# A nanobody against a NusB/RsmB/TIM44 domain protein

The nanobody covers a largely helical surface of a NusB/RsmB/TIM44 domain-containing protein from the Microgenomates group, where exposed nonpolar side chains lie among acidic residues and loops. All structures and binding effects described here are predicted by computation, and none has been measured.

Target sequence: MSDQRHEHREELLRDLFACTFNGLHTERIENVKNLEHIKEILTELTDLDLIIQASAPERSLTEINKVDLAIMRLIMFESKHADTPPKVLVDEGIELAKEFGSDSSPRFINGVLAQILL

Starting nanobody: QVQLQESGGGVVGPGGSLRLACAFSGRTDSIIAIAWFRQTPGEERDFVAAIFWSSGRLSYGDFVEGRFTITRDNAKNTVNLQMNFLKPEDTADYYCAALARSGGGRWALYWGQGTQVTVSS

Predicted starting complex, target first:
């Protein structure tokens, strides 16, 4: 999935991760064009995190890998606000997990996202 | 399109028990999961427990430590939270929430109004 939409999700992921590490820090956004999109995600973080927490098997929110959390926040936000098909979103979450997460990230993210979106 | 109403809150002593109920109605065929959260003033909501509709899977917050049990009663259209061995730190507003499909592959989160649980020493 090496198209413009995938690349845009990668940019958003990097900015979202940077903004949410050790507090909320919008000054860390590298791509100023993404600022408004990131701010919209941040306004819904509480609800996104509650759903992720409820859906995550055997892990508390604080135990979830920070990269995995950012991926799920990004994908869950898109699923609510865009017309991207659910299967495409789950696949994109898995691809981001393969690119940026740990060895266990793709399976974990698939389990959470498939339960909610599919 | 999903309506939720909590009940069963109240005041109990330490070690006591309470049973909360979340009555749900509306588009109940759209429900993915029902969950309980709690909130103390000035803090964010904490995850308490969830039950997923299709799988029947249950999930609990770490602080529950086996003291609470979430169950689904299809005949009454309720999800219940049995709370045992209550401690003062369990004092909070308890909310039920429904995660539901909202059409077009999207989802929505619906909240009840909450029920207060007070554990006084």
């Amino acid at each position: 999935m090496s198209d413009q939409r995938h690349e845009h999700r990668e940019e958003l992921l990097r900015d979202l991760f940077a903004c949410t590490f050790n507090g909320l820090h919008t000054e860390r956004i590298e791509n100023v064009k993404n600022l408004e999109h990131i701010k919209e995600i941040l306004t819904e973080l509480t609800d996104l995190d509650l759903i992720i927490q409820a859906s995550a098997p055997e892990r508390s929110l604080t135990e979830i890998n920070k990269v995995d959390l950012a991926i799920m926040r990004l994908i869950m936000f898109e699923s609510k606000h865009a017309d991207t098909p659910p299967k495409v979103l789950v696949d994109e979450g898995i691809e981001l997990a393969k690119e940026f997460g740990s060895d266990s990230s793709p399976r974990f993210i698939n389990g959470v996202l498939a339960q909610i979106l599919l | 399109q999903v309506q939720l109403q909590e009940s069963g809150g109240g005041v109990v002593g330490p070690g006591g028990s309470l049973r909360l109920a979340c009555a749900f109605s509306g588009r109940t065929d759209s429900i993915i999961a029902i969950a309980w959260f709690r909130q103390t003033p000035g803090e964010e909501r904490d995850f308490v427990a969830a039950i997923f509709w299709s799988s029947g899977r249950l999930s609990y917050g770490d602080f529950v430590e086996g003291r609470f049990t979430i169950t689904r009663d299809n005949a009454k259209n309720t999800v219940n939270l049995q709370m045992n061995f209550l401690k003062p730190e369990d004092t909070a507003d308890y909310y039920c929430a429904a995660l539901a499909r909202s059409g077009g592959g999207r989802w929505a989160l619906y909240w009840g109004q909450g029920t207060q649980v007070t554990v006084s020493s």

Numbering runs sequentially along each chain, without an antibody scheme. Initially, the nanobody's framework rests on target L50, Q53 and A54, CDR2 lies over A54 to P57, and CDR3 reaches from I51 to D83. Mutations are always in the nanobody. Each design is made from and compared with the template, the best design so far.

1. R106L replaces a CDR3 arginine that packs on target K80 and forms a salt bridge with D83. The mutation is predicted to be harmless, and the template stays. Leucine packs on target S79 and P86 and makes a backbone hydrogen bond with S79, which may offset the lost bridge.

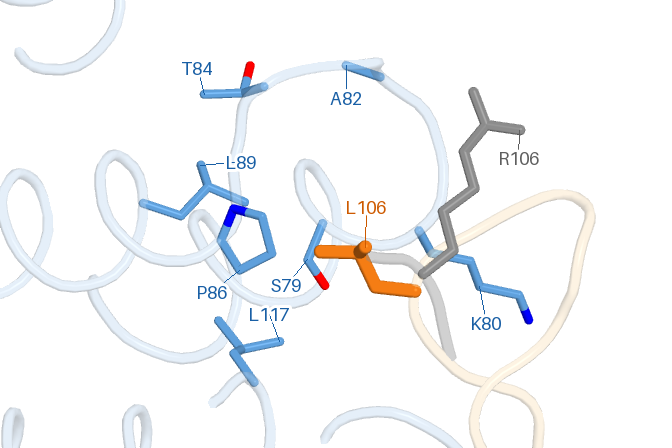
R106L near target S79, K80 and P86, with the old side chain gray, the new one orange and target residues blue. Here and below, any dashes link polar atoms that lie close in one sampled model; the text follows the consensus of the predictions, so the two can differ.

2. I31L, F52R, R57I and G105R come together. F52 covers target A54, S55 and Q115, and R57 lies on P57; G105 only grazes the target and I31 has no steady contact. This design is expected to be a weaker binder. It has no reliable pose, so the cause stays open.

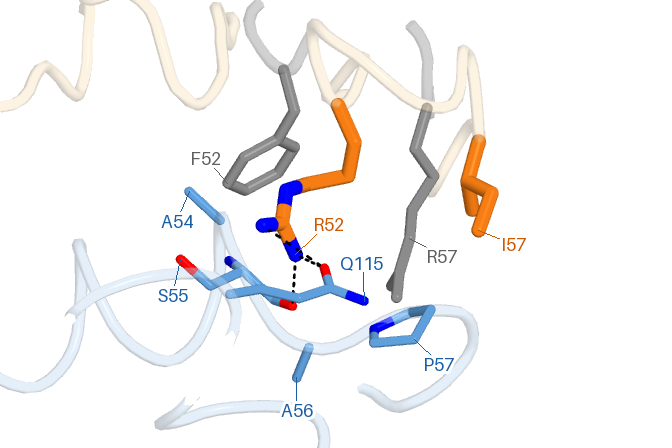
F52R and R57I beside target A54, S55, P57 and Q115.

3. F52I and R57P alter the same CDR2 contacts, alongside L99M and W107H. L99 touches target I51 and I116, while W107 packs on L48, I51, M76 and K80 and hydrogen-bonds to S79 and the M76 backbone. The set is predicted to be very harmful. No clear binding mode emerges; shrinking both aromatics may contribute.

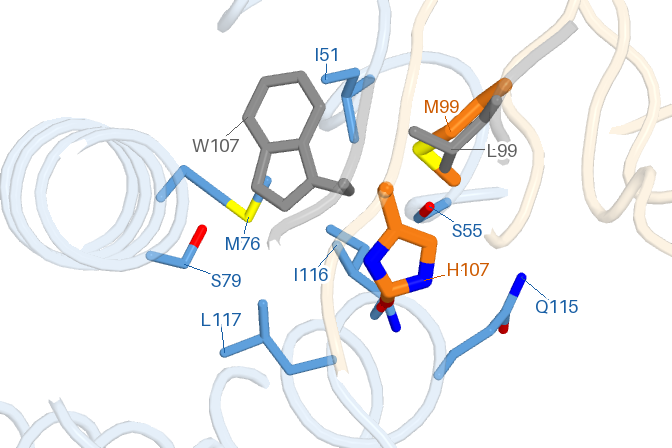
W107H and L99M with target I51, M76, S79 and I116.

4. F52H and W107I replace those aromatics again, with S55H and S59M at nanobody serines that just brush the target. A weaker binder is expected. The pose is uncertain, and no single mutation can be blamed.

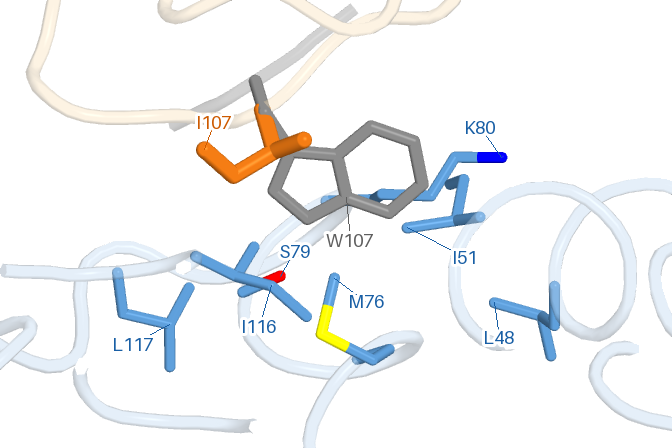
W107I among target L48, I51, M76 and K80.

5. R106K changes the side chain that meets target K80 and D83. Predicted binding is about unchanged, so the starting design remains the template. Lysine keeps both contacts and hydrogen-bonds to the target A82 backbone, apparently serving as well as arginine.

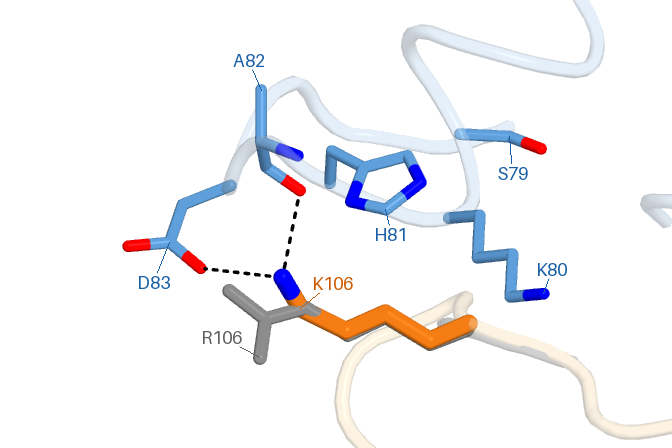
R106K next to target K80, A82 and D83.

6. L99I swaps the leucine on target I51 and I116 for its isomer. This is predicted to be helpful, and the design becomes the template. Isoleucine keeps the same partners, and nanobody W107 now also reaches I116, suggesting that the earlier branch point lets this nonpolar cluster fit better.

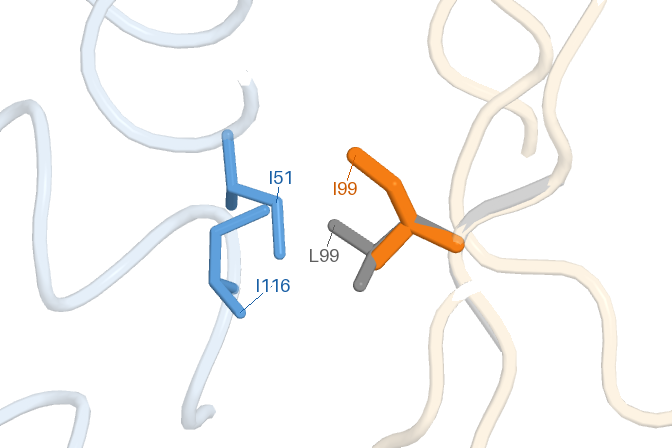
L99I with target I51 and I116.

7. I32L, I99S, G105R and L109F follow. I32 and I99 both touch target I116, I99 and L109 share I51, L109 also meets D47, and G105 skims S79 and P86. The design is expected to be a much weaker binder. It cannot be placed confidently, although a polar serine in the nonpolar cluster is one suspect.

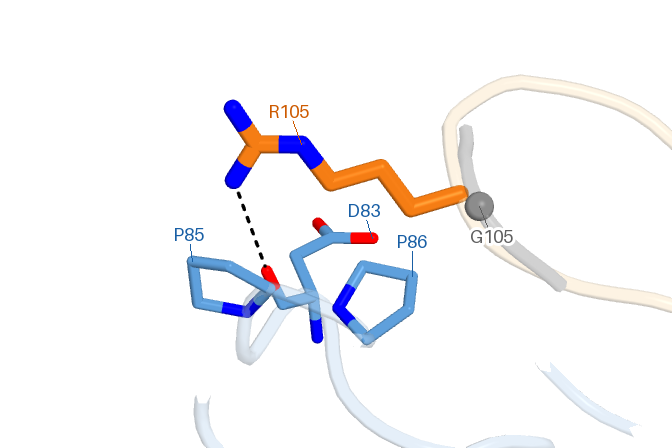
G105R near target D83, P85 and P86.

8. G105F adds a side chain where glycine hardly reaches target S79 and P86. A stronger binder is expected, and this becomes the template. Phenylalanine packs on target D83, P85 and P86, and its backbone hydrogen-bonds to D83. Proline rings suit an aromatic partner, which probably outweighs the loss of nanobody R101's hydrogen bond to target L118 and W107's contact with I116.

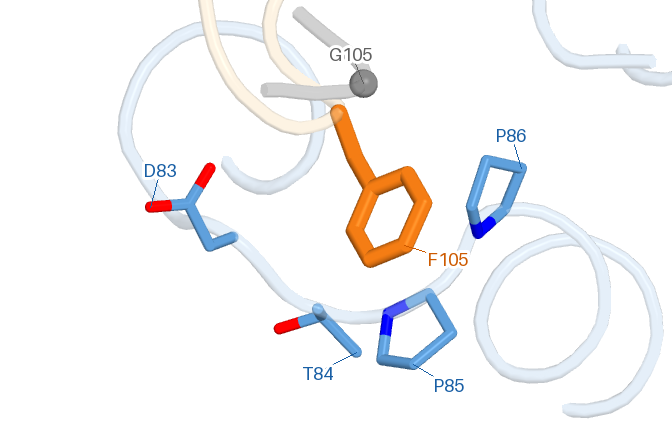
F105, replacing G105, against target D83, P85 and P86.

9. R57K shortens the CDR2 side chain lying on target P57. The change is predicted to be harmless but is not kept. Lysine leaves the proline and only brushes target Q115, so that packing seems dispensable.

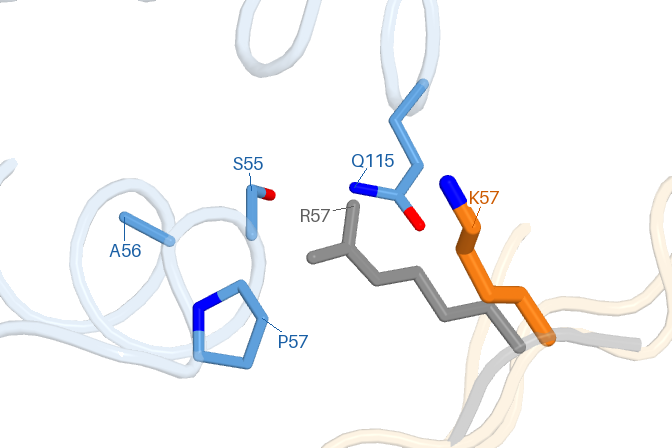
R57K near target P57 and Q115.

10. L109H puts an imidazole where leucine packs on target D47 and I51. The mutation is predicted to be severely harmful. Histidine touches the same residues, so the contacts alone do not explain it; partly burying a polar ring against I51 may be costly.

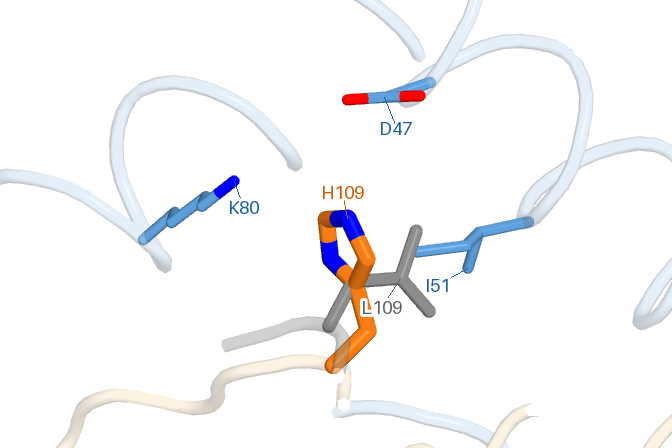
L109H beside target D47 and I51.

11. F105P replaces the ring on target D83, P85 and P86. It is predicted to be neutral, and the template keeps F105. Proline still packs on D83 and P86 but gives up P85 and the hydrogen bond, while nanobody R106 gains one to the target H81 backbone. A smaller nonpolar ring apparently suffices.

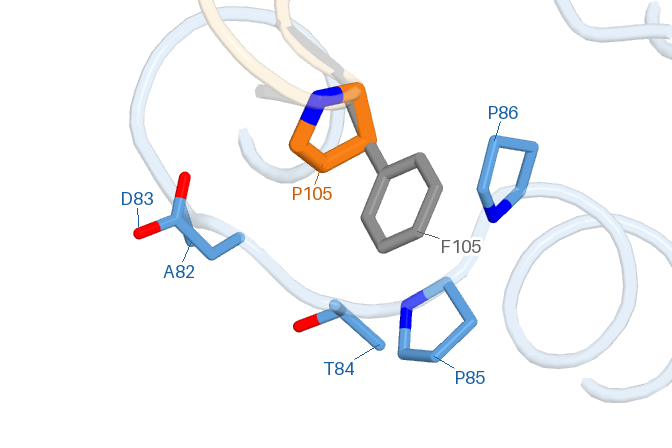
F105P with target D83, P85 and P86.

12. F52Q, R57A, G104T and L109Q affect contacts with target A54, S55 and Q115, with P57, faintly with D83, and with D47 and I51, respectively. The result is expected to be a far weaker binder. No dependable pose is found, though trading hydrophobic contact residues for glutamine is a plausible cause.

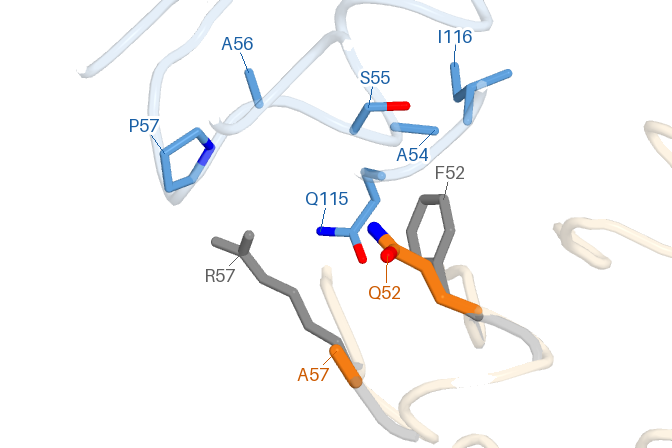
F52Q and R57A, laid onto the template's pose, near target A54, S55, P57 and Q115.

13. I32G, F52L, I99L and R101I all change residues that touch the target's C-terminal end. I32 and I99 pack on I116, F52 reaches Q115, and R101 hydrogen-bonds to the I116 and L117 backbone. Together they are predicted to be very harmful. The pose is unresolved; I99L undoes an earlier gain, but its share is unknown.

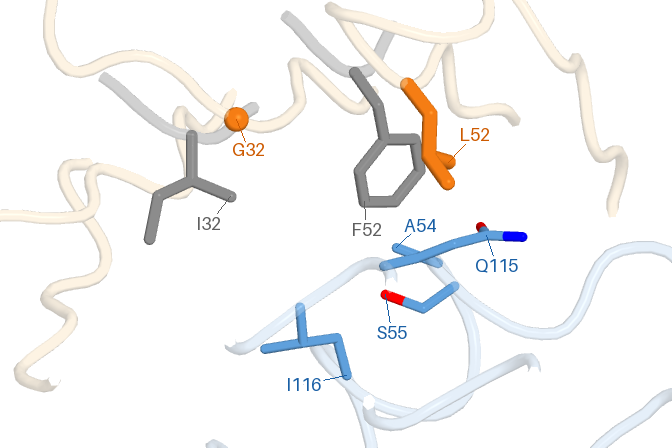
F52L and I32G near target A54, Q115 and I116.

14. A33L and L58T change residues with no steady target contact, while I99A and L109A trim those on target I51, I116 and D47. This design is expected to be a stronger binder and becomes the template. L33 now packs on target A54, A99 scarcely meets L50 and I51, A109 keeps D47, and T58 stays clear. Nanobody F37, A50 and A97 gain contacts with target Q53, A54 and L50, respectively. Less bulk in CDR3 may let the helix settle closer, but this design cannot apportion the credit.

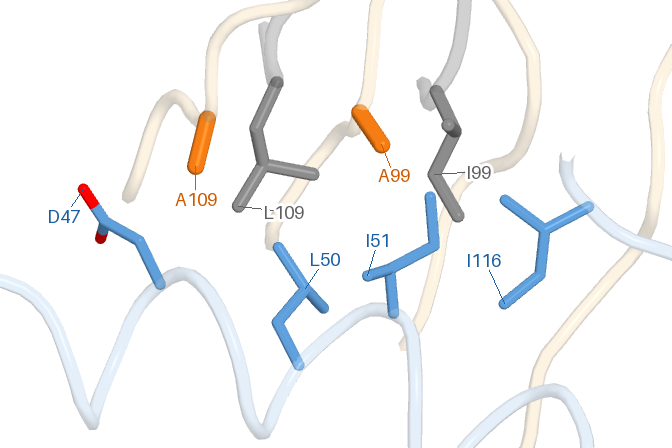
L109A and I99A with target D47, L50, I51 and I116.

15. S59I replaces a serine that now hydrogen-bonds to the target A54 backbone and packs on P57. It is predicted to be harmful. Isoleucine keeps the proline contact but has no hydroxyl, so the lost hydrogen bond is the likely cost.

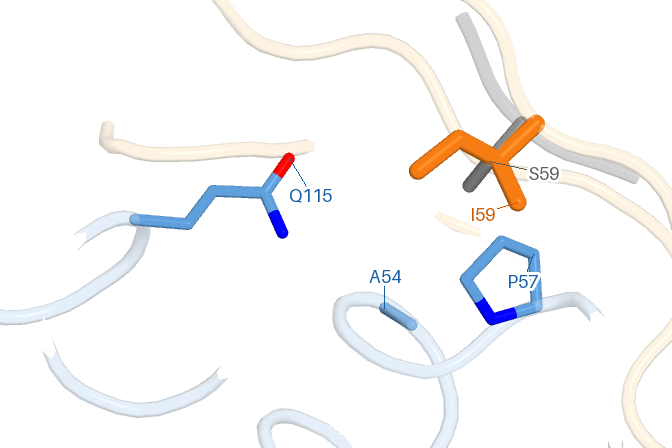
S59I beside target A54 and P57.

16. F52A removes the ring covering target A54, S55 and Q115. The expected result is a weaker binder. Alanine makes no steady contact, and nanobody S59 loses target P57. Here the position is tested alone, and the ring's broad coverage appears to matter.

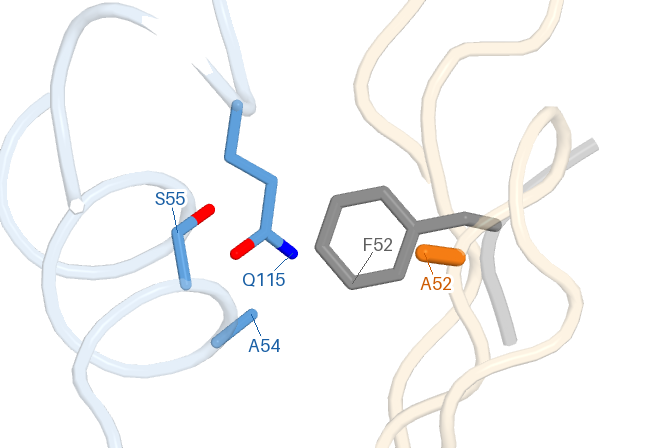
F52A opposite target A54, S55 and Q115.

17. W107E substitutes an acid for the indole that packs among target L48, I51, M76, S79 and K80 and hydrogen-bonds to M76 and S79. This is predicted to be highly harmful. No trustworthy pose remains, probably because glutamate cannot fill this largely nonpolar site and would bury a charge there.

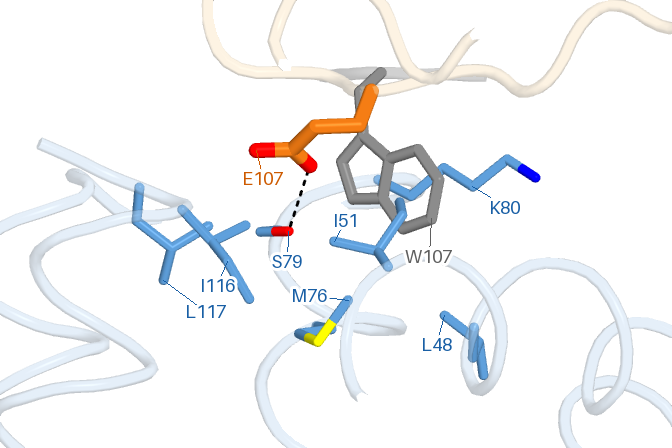
W107E amid target L48, I51, M76, S79 and K80.

18. R106F replaces an arginine that now runs along target K80 to D83, still bridging to D83. A much weaker binder is expected. Phenylalanine retains only packing on A82 and D83, and hydrogen bonds from nanobody F105 to target D83 and from R57 to Q115 disappear. Since leucine was tolerated on the starting template, charge may not be the whole story; the rigid ring may fit poorly beside F105.

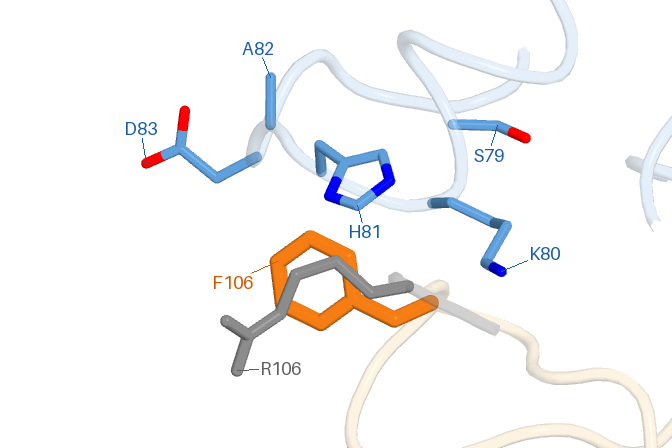
R106F along target K80, H81, A82 and D83.

19. L33A reverts the CDR1 leucine on target A54. The reversion is predicted to be harmful, so the template stands. Alanine loses that contact, and nanobody F37 and W111 lose target Q53 and L50, despite some gains elsewhere. This suggests that L33 contributes to design 14's improvement by filling space over the small target alanine.

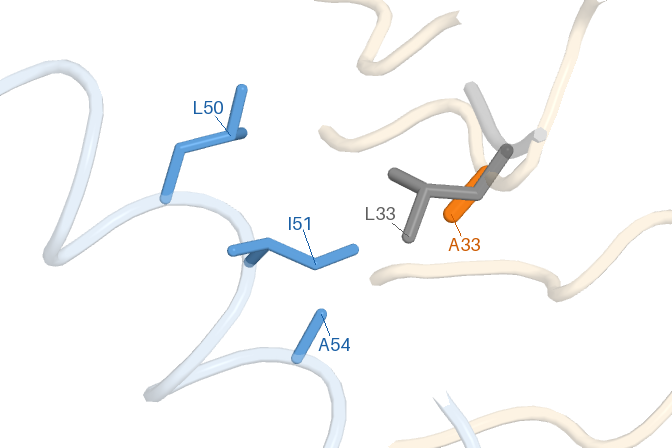
L33A near target L50, I51 and A54.

The best overall is design 14, carrying A33L, L58T, I99A, G105F and L109A relative to the start. It has a confidently modelled interface and is expected to be a much stronger binder than the starting nanobody.

Final nanobody: QVQLQESGGGVVGPGGSLRLACAFSGRTDSIILIAWFRQTPGEERDFVAAIFWSSGRTSYGDFVEGRFTITRDNAKNTVNLQMNFLKPEDTADYYCAAAARSGGFRWAAYWGQGTQVTVSS

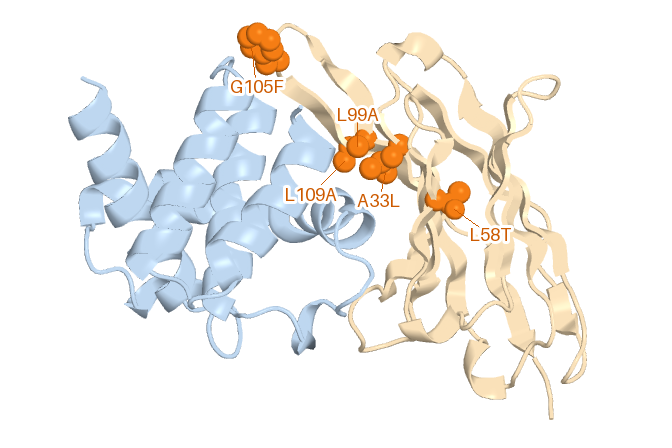
The final complex, with the target pale blue, the nanobody pale orange and side chains that differ from the start as orange spheres.

For this target, the predictions favor tryptophan at nanobody position 107, packed among target L48, I51 and M76. Around target A54 they favor leucine at 33, phenylalanine at 52 and a hydrogen-bonding serine at 59, with framework F37, F47 and W111 covering the same helix. Target D83 and P86 suit a nonpolar ring at 105, phenylalanine or proline. Position 106 favors a flexible side chain, with arginine retained and lysine or leucine tolerated on the starting template. Alanines at 99 and 109 do well alongside L33, though neither is tested alone. The predictions argue against an acid at 107, histidine at 109, phenylalanine at 106, isoleucine at 59, and trimming 33 or 52 to alanine.